Our target is a LuxR-family transcriptional regulator from the Terrabacteria group, or possibly one domain of it.

Target sequence: MVLMDLRLGPGLSGVETTRRLLTLRPVPRVLVVTNHDTDADILAAIEAGASGYLLKDTPPTELIAAVHAAAAGESALSPMVATRLMSRMRAPADAVLTAREIDVLVEVAAGHSNREIAKRLLLSEMTVKSHLVHIFSKLGVRSRTAAVDRARRDGLIG

We start from this 94-residue helical minibinder: PPPYERLEALINELYDAVRRGASSREIRRIRRRILRAVAAIEAELEGDEDDRDFWYQLRRRNAVLMAYVGYLARERGDRELRELMREYYRRVYR

Backbone model:
């Protein structure tokens, strides 16, 4: 069981540390506790594999319950964090890139062909093409290069 | 369809069912299908020495939806959902 602050000082990301911890055996449970609370930070931590996400001002009784839940292999989200995740999932599909679409864009930015992306993400080439059509529509662009440029400007990918 | 596409469809079905307040019977049926899809993925990866990237990508794609379902399972005291969440995390977060 690991309690993780997303701000670990110079040169180290709590999100990246979480991802690397999940390569250990036995796999540790990671509970994020931080005063940094943007929707992007919450999403990144959960996608990296965190078992839960709490703010540092979380009441002690709630923190203790979350630690027990995470240790038991359950999700340990506070009501406030869960509500913010739900708000993001309710966003109109044509206004927000899905996690799948972000995955595809990351591979495009790395220079991979549709065939390579399909293999790496365990999709058909046709599914990759379909994702790209939706990505272009949502970003208002017409090319892979423009999609990558727009996504970087918008902070959707690195 | 590939087992990972089936799993994603079933996770969306689970989320919708949980939101609707579906019966324990419906939740059990979806749980069984989810666990079968996970087993099918495990069988496809049998003998693969380096499946960590595959499991990482799989869990990342479903992480937000399953985290929220897990939150609802705890909030509602739903034993069937809590059991599903524990088994899913044990098998998929490897």
């Amino acid at each position: 069981m690991v309690l993780m602050d997303l701000r670990l000082g110079p040169g180290l990301s709590g999100v990246e540390t979480t991802r690397r911890l999940l390569t250990l055996r036995p796999v540790p449970r990671v509970l994020v506790v931080t005063n940094h609370d943007t929707d992007a930070d919450i999403l990144a931590a959960i996608e990296a594999g965190a078992s839960g996400y709490l703010l540092k001002d979380t009441p002690p009784t709630e923190l203790i319950a979350a630690v027990h839940a995470a240790a038991a292999g359950e999700s340990a989200l506070s009501p406030m964090v869960a509500t913010r995740l739900m708000s993001r999932m309710r966003a109109p599909a044509d206004a927000v890139l899905t996690a799948r679409e972000i995955d595809v864009l990351v591979e495009v930015a790395a220079g991979h062909s549709n065939r390579e992306i399909a293999k790496r993400l365990l999709l058909s080439e046709m599914t990759v093409k379909s994702h790209l059509v939706h990505i272009f529509s949502k970003l208002g662009v017409r090319s892979r290069t423009a999609a990558v440029d727009r996504a970087r400007r918008d902070g959707l990918i690195g | 369809p590939p087992p990972y596409e089936r799993l994603e469809a079933l996770i969306n079905e689970l989320y919708d069912a949980v939101r609707r307040g579906a019966s324990s019977r419906e939740i059990r049926r979806i749980r069984r299908r989810i666990l079968r899809a996970v087993a099918a993925i495990e069988a496809e990866l049998e003998g693969d020495e380096d499946d960590r990237d595959f499991w990482y990508q799989l869990r990342r794609r479903n992480a937000v939806l399953m985290a929220y379902v897990g939150y609802l399972a705890r909030e509602r005291g739903d034993r069937e959902l809590r059991e599903l969440m524990r088994e899913y995390y044990r098998r998929v977060y490897r």

The site is a largely helical surface, where the target's hydrophobic Leu43, Ile46, Leu77 and Met89 meet binder helix 3, and a loop carrying its Glu74 and Ser75 meets helices 3 and 4. Every structure and outcome here is a computed prediction, untested by experiment. Each mutant is compared with the parent sequence, the best design up to that point.

## Mutant 1

We change phenylalanine 54 to valine and arginine 82 to phenylalanine, and predicted affinity decreases sharply. No reliable binding pose emerges. Phe54, in helix 3, had no steady partner, but Arg82, in helix 4, formed a salt bridge with target Glu74, which phenylalanine cannot replace.

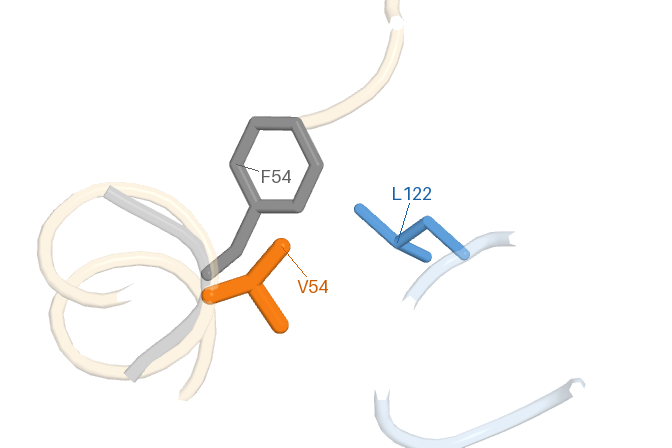
Phenylalanine 54 to valine near target Leu122, overlaid on the earlier pose, with the old side chain gray, the new orange and the target blue. Here and below, any dashes link polar atoms that lie close in one sampled model; the text follows the consensus of the predictions, so the two can differ.

## Mutant 2

Arginine 61 to lysine and methionine 85 to tyrosine leave predicted affinity about the same. Lys61, in helix 3, reaches target His134, and Tyr85, in helix 4, lies against target residues 73 to 75. Binder Ala67 loses its backbone hydrogen bond to target Ser75, perhaps offsetting this. We keep the parent.

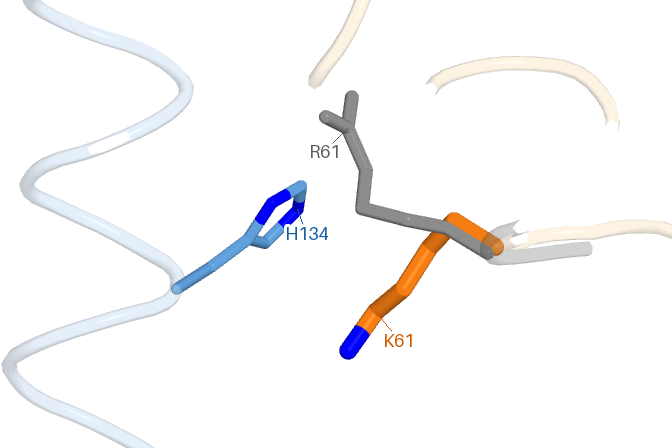
Arginine 61 to lysine beside target His134, with the old binder overlaid on the new pose.

## Mutant 3

Leucine 65 to phenylalanine with arginine 86 to tyrosine gives a large predicted loss. The binder cannot be placed reliably. Leu65 rested on target Met89, and Arg86 bridged to target Glu74, so added bulk or lost charge could be responsible.

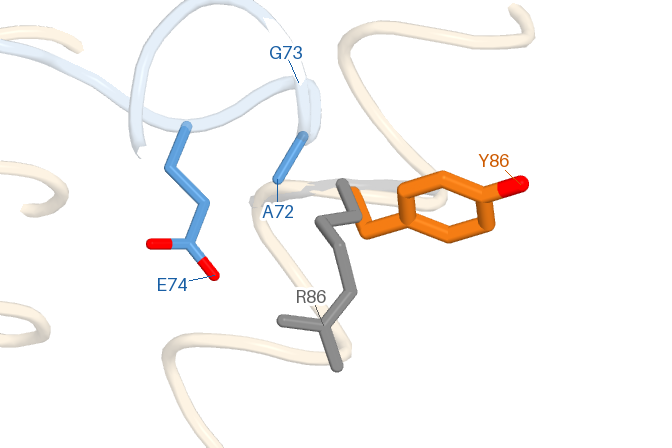
Arginine 86 to tyrosine near target Ala72 and Glu74, overlaid on the earlier pose.

## Mutant 4

Glutamine 57 to histidine, valine 64 to glutamate and methionine 66 to leucine are predicted to weaken binding greatly. The pose is again uncertain. Of these helix 3 residues, only Val64 was well engaged, against target Leu43, Leu85 and Met89, where a charge is probably costly.

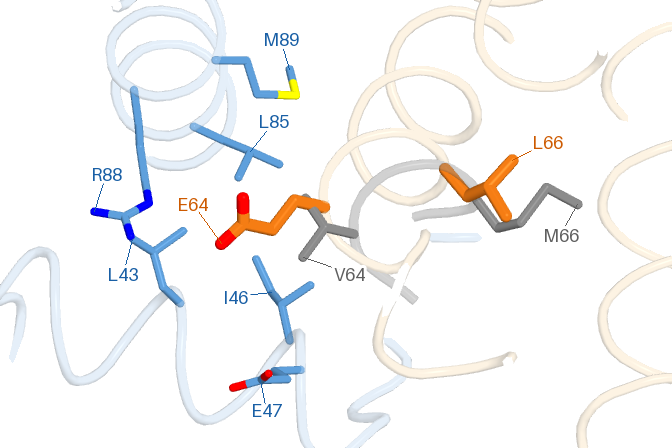
Valine 64 to glutamate and methionine 66 to leucine, with target Leu43, Leu85 and Met89.

## Mutant 5

With valine 64 to proline and alanine 67 to methionine, predicted affinity increases. Pro64 still meets target Leu43 and Met89. Met67 keeps the backbone hydrogen bond and extends against target Ile46, Ser51, Ser75 and Leu77, plausibly filling space that alanine left empty. This becomes the parent sequence.

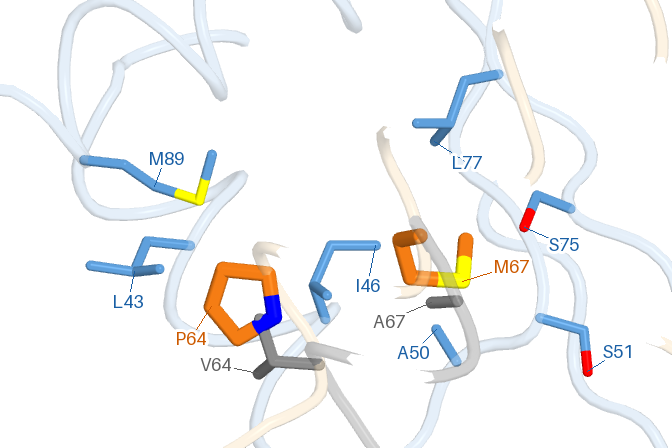
Valine 64 to proline and alanine 67 to methionine, with target Leu43, Ile46, Leu77 and Met89.

## Mutant 6

Arginine 61 to leucine, methionine 67 to alanine and tyrosine 68 to phenylalanine bring a steep predicted loss. No dependable pose remains. Helix 3 gives up the Met67 side chain, the Arg61 group that hydrogen-bonded to target His134, and the hydroxyl of Tyr68, which lay against target Ala82 and Met86. We cannot apportion the blame.

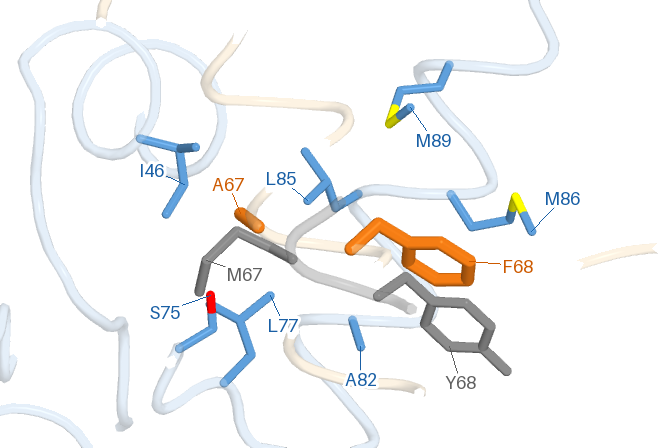
Methionine 67 to alanine and tyrosine 68 to phenylalanine, with target Ile46, Leu77, Ala82 and Met86.

## Mutant 7

Proline 64 to valine and arginine 86 to isoleucine are predicted to weaken binding. Valine regains target Leu85, but binder positions 86 and 74 both lose their salt bridges to target Glu74, a likely cause.

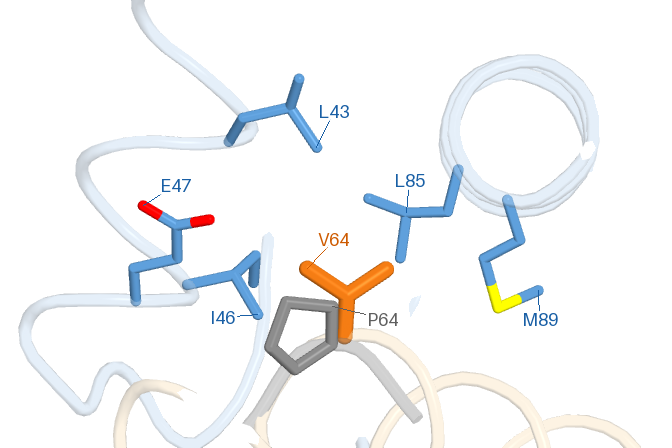
Proline 64 to valine among target Leu43, Leu85 and Met89.

## Mutant 8

Leucine 58 to methionine, arginine 61 to histidine and tyrosine 89 to arginine yield a predicted gain. Position 58 has no steady partner either way, and His61 trades the bond to target His134 for glancing contacts. In helix 4, where tyrosine only grazed the target, Arg89 hydrogen-bonds to target Ser51 and the Gly49 backbone, which may explain the gain. All three carry forward.

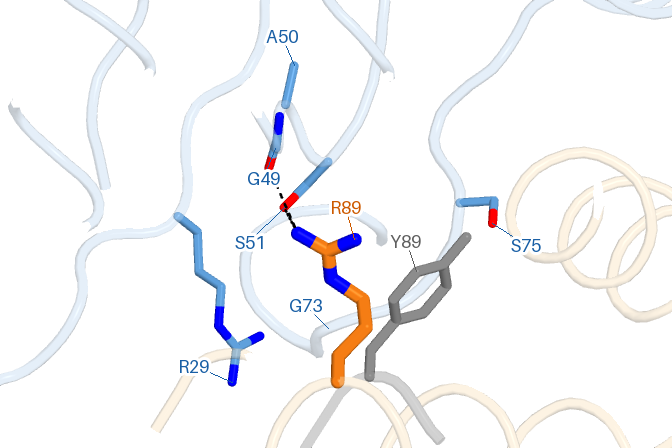
Tyrosine 89 to arginine near target Gly49, Ser51 and Gly73.

## Mutant 9

We change aspartate 53 to glutamine and arginine 60 to serine, and predicted affinity increases. In helix 3, position 53 loses a hydrogen bond to target Ser130, while position 60 swaps a salt bridge with target Glu47 for a hydrogen bond to its backbone. These contacts do not readily explain the result. This is the new parent sequence.

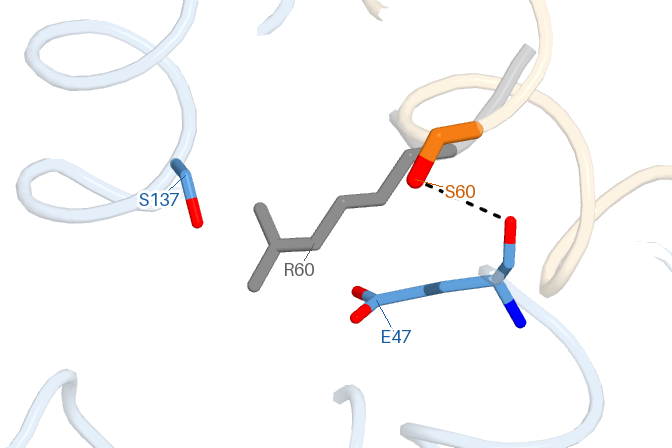
Arginine 60 to serine, with target Glu47 and Ser137.

## Mutant 10

Glutamine 57 to glutamate, tyrosine 71 to phenylalanine and methionine 85 to asparagine produce a predicted loss. The pose shifts, and position 57 leaves target Ser130 for Arg100 and His131. Phe71, in helix 3, keeps tyrosine's contacts with target Leu77, Pro79 and Ala82. Asn85 bonds to target Ser75, backbone included, while binder Met67 loses its bond to that residue.

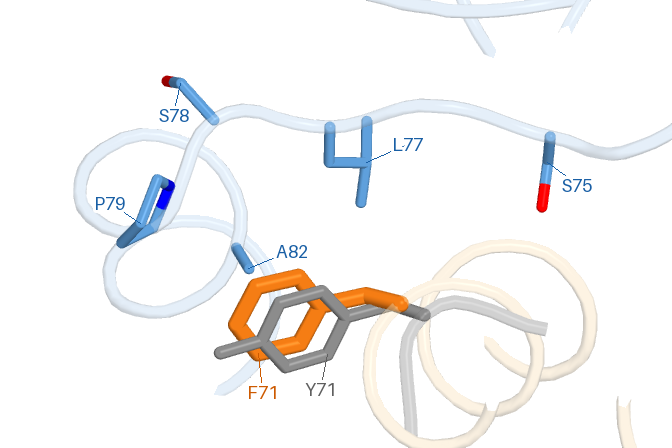
Tyrosine 71 to phenylalanine against target Leu77, Pro79 and Ala82.

## Mutant 11

Leucine 65 to arginine, tyrosine 71 to phenylalanine and methionine 85 to asparagine barely alter predicted affinity. Arg65 only brushes target Met89, and Phe71 holds its place. Asn85 bonds to target Ser75, though not its backbone, and binder Met67 keeps its bond. The parent stays.

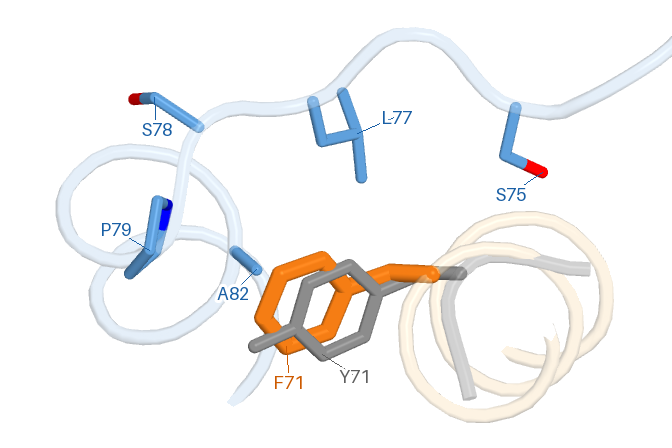
Tyrosine 71 to phenylalanine near target Ser75, Leu77 and Pro79.

## Mutant 12

Tyrosine 71 to phenylalanine and methionine 85 to asparagine, on their own, are predicted to weaken binding greatly. The ring's contacts persist, but Asn85 takes the target Ser75 backbone and binder Met67 loses its bond, suggesting competition. Why Arg65 prevented this in mutant 11 is unclear.

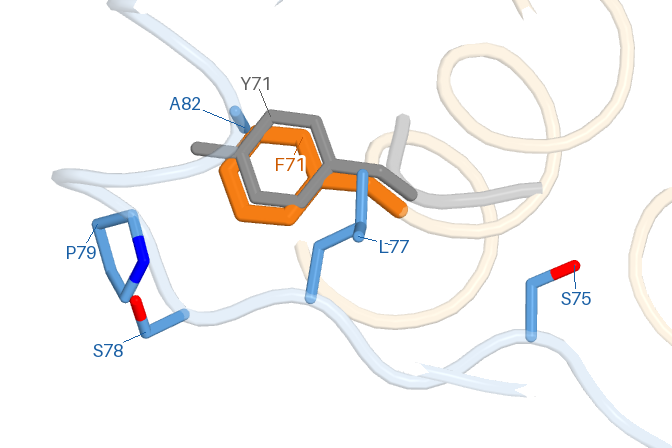
Tyrosine 71 to phenylalanine beside target Leu77, Pro79 and Ala82.

## Mutant 13

With isoleucine 11 to valine, glutamine 57 to glutamate and methionine 85 to asparagine, predicted affinity decreases sharply. Position 11, in helix 1, has no steady partner, and Glu57 touches target Ser130 without glutamine's hydrogen bond. Again Asn85 engages the target Ser75 backbone as binder Met67 lets go.

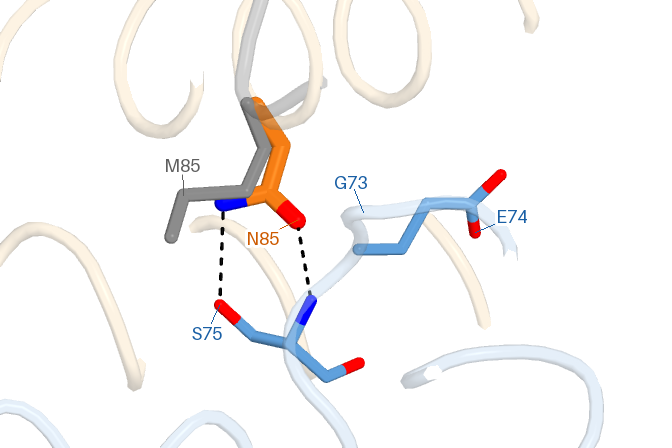
Methionine 85 to asparagine near target Gly73, Glu74 and Ser75.

## Mutant 14

Leucine 65 to arginine with tyrosine 71 to phenylalanine leaves predicted binding essentially unchanged. Binder Tyr15 moves from target Met86 to Met89, perhaps covering for leucine, and Phe71 keeps its contacts. The hydroxyl seems dispensable in this setting, but the parent stays.

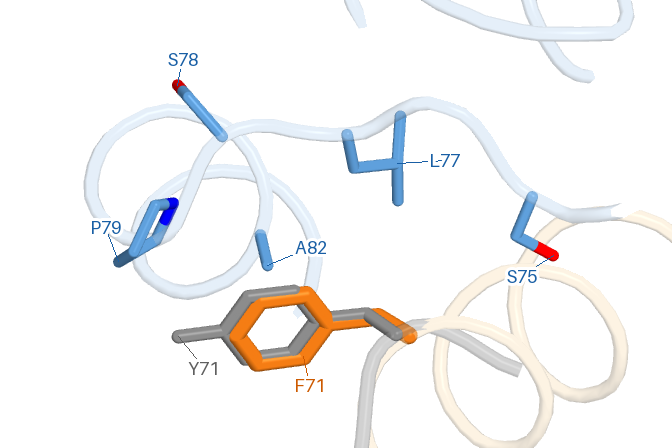
Tyrosine 71 to phenylalanine, with target Leu77, Ser78, Pro79 and Ala82.

## Mutant 15

Phenylalanine 54 to glycine and methionine 67 to tyrosine cause a large predicted loss. The pose shifts. Phe54 lies against target Met126 and Lys129 in this parent; glycine loses both and may destabilize helix 3. Tyr67 bonds to the target Ala50 backbone but leaves Leu77, so a rigid ring may fit poorly.

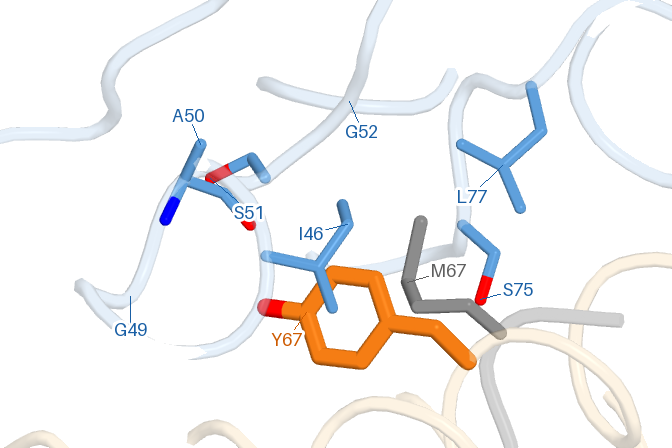
Methionine 67 to tyrosine among target Ile46, Ala50, Ser51 and Leu77.

## Mutant 16

When we revert histidine 61 to arginine and arginine 89 to tyrosine, predicted affinity decreases. In a shifted pose, position 61 leaves target Val133 and Ser137 for Thr98. Tyr89 bonds to target Ser75 instead of Gly49 and Ser51. This supports the pair introduced in mutant 8 without separating them.

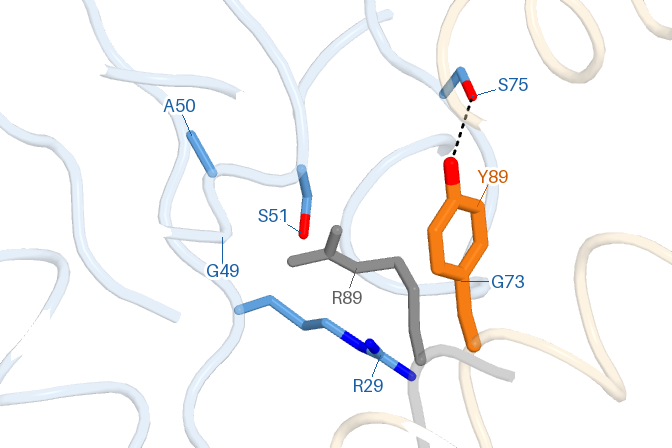
Arginine 89 to tyrosine near target Gly49, Ser51 and Ser75.

## Mutant 17

Methionine 67 to lysine and arginine 86 to tyrosine are predicted to weaken binding substantially. Lys67 keeps methionine's contacts but brings a charge beside target Ile46 and Leu77. Tyr86 loses the salt bridge to target Glu74. Either could be costly.

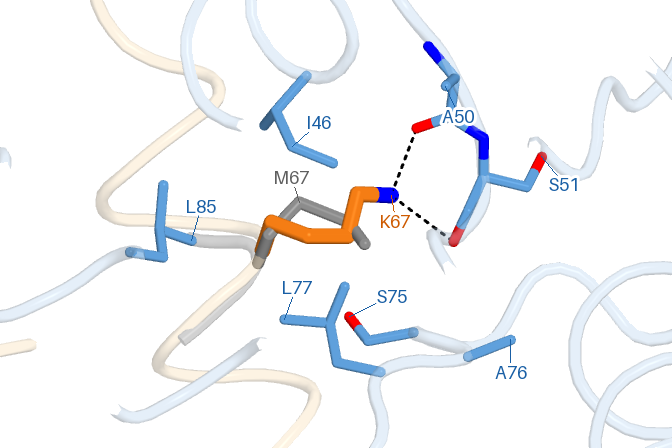
Methionine 67 to lysine among target Ile46, Ser51, Ser75 and Leu77.

## What the target wants

The best design is mutant 9, which carries the substitutions of mutants 5, 8 and 9. Its modelled interface is confident, and its predicted affinity is far above that of the start.

Final sequence: PPPYERLEALINELYDAVRRGASSREIRRIRRRILRAVAAIEAELEGDEDDRQFWYQMRSHNAPLMMYVGYLARERGDRELRELMREYRRRVYR

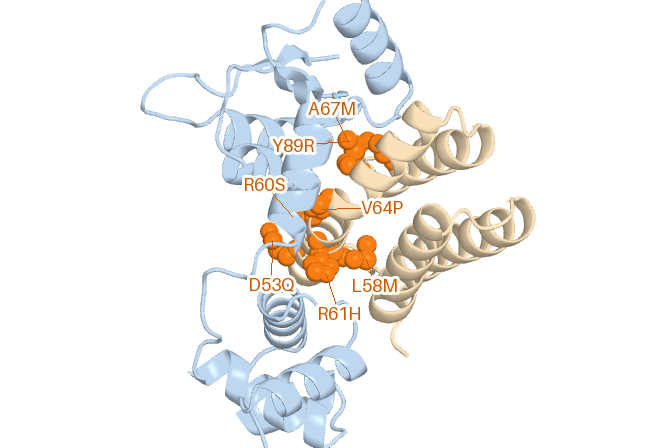
The final complex, with the target pale blue, the binder pale orange and the changed side chains as orange spheres.

The predictions favor a nonpolar core on binder helix 3: compact Pro64 against target Leu43 and Met89, flexible Met67 between target Ile46 and Leu77, and aromatic rings at 68 and 71. Around it, they favor binder arginines 74, 82 and 86 paired with target Glu74, and Arg89 donating hydrogen bonds to target Gly49 and Ser51. Binder Phe54, Gln57, Ser60 and His61 extend the interface with an aromatic ring and modest polar side chains.

They disfavor charge at binder positions 64 and 67, a bulky ring at 67, removing Phe54, Arg82 or Arg86, and an asparagine at 85 that engages the target Ser75 backbone. Since every mutant combines substitutions, these preferences remain inferences.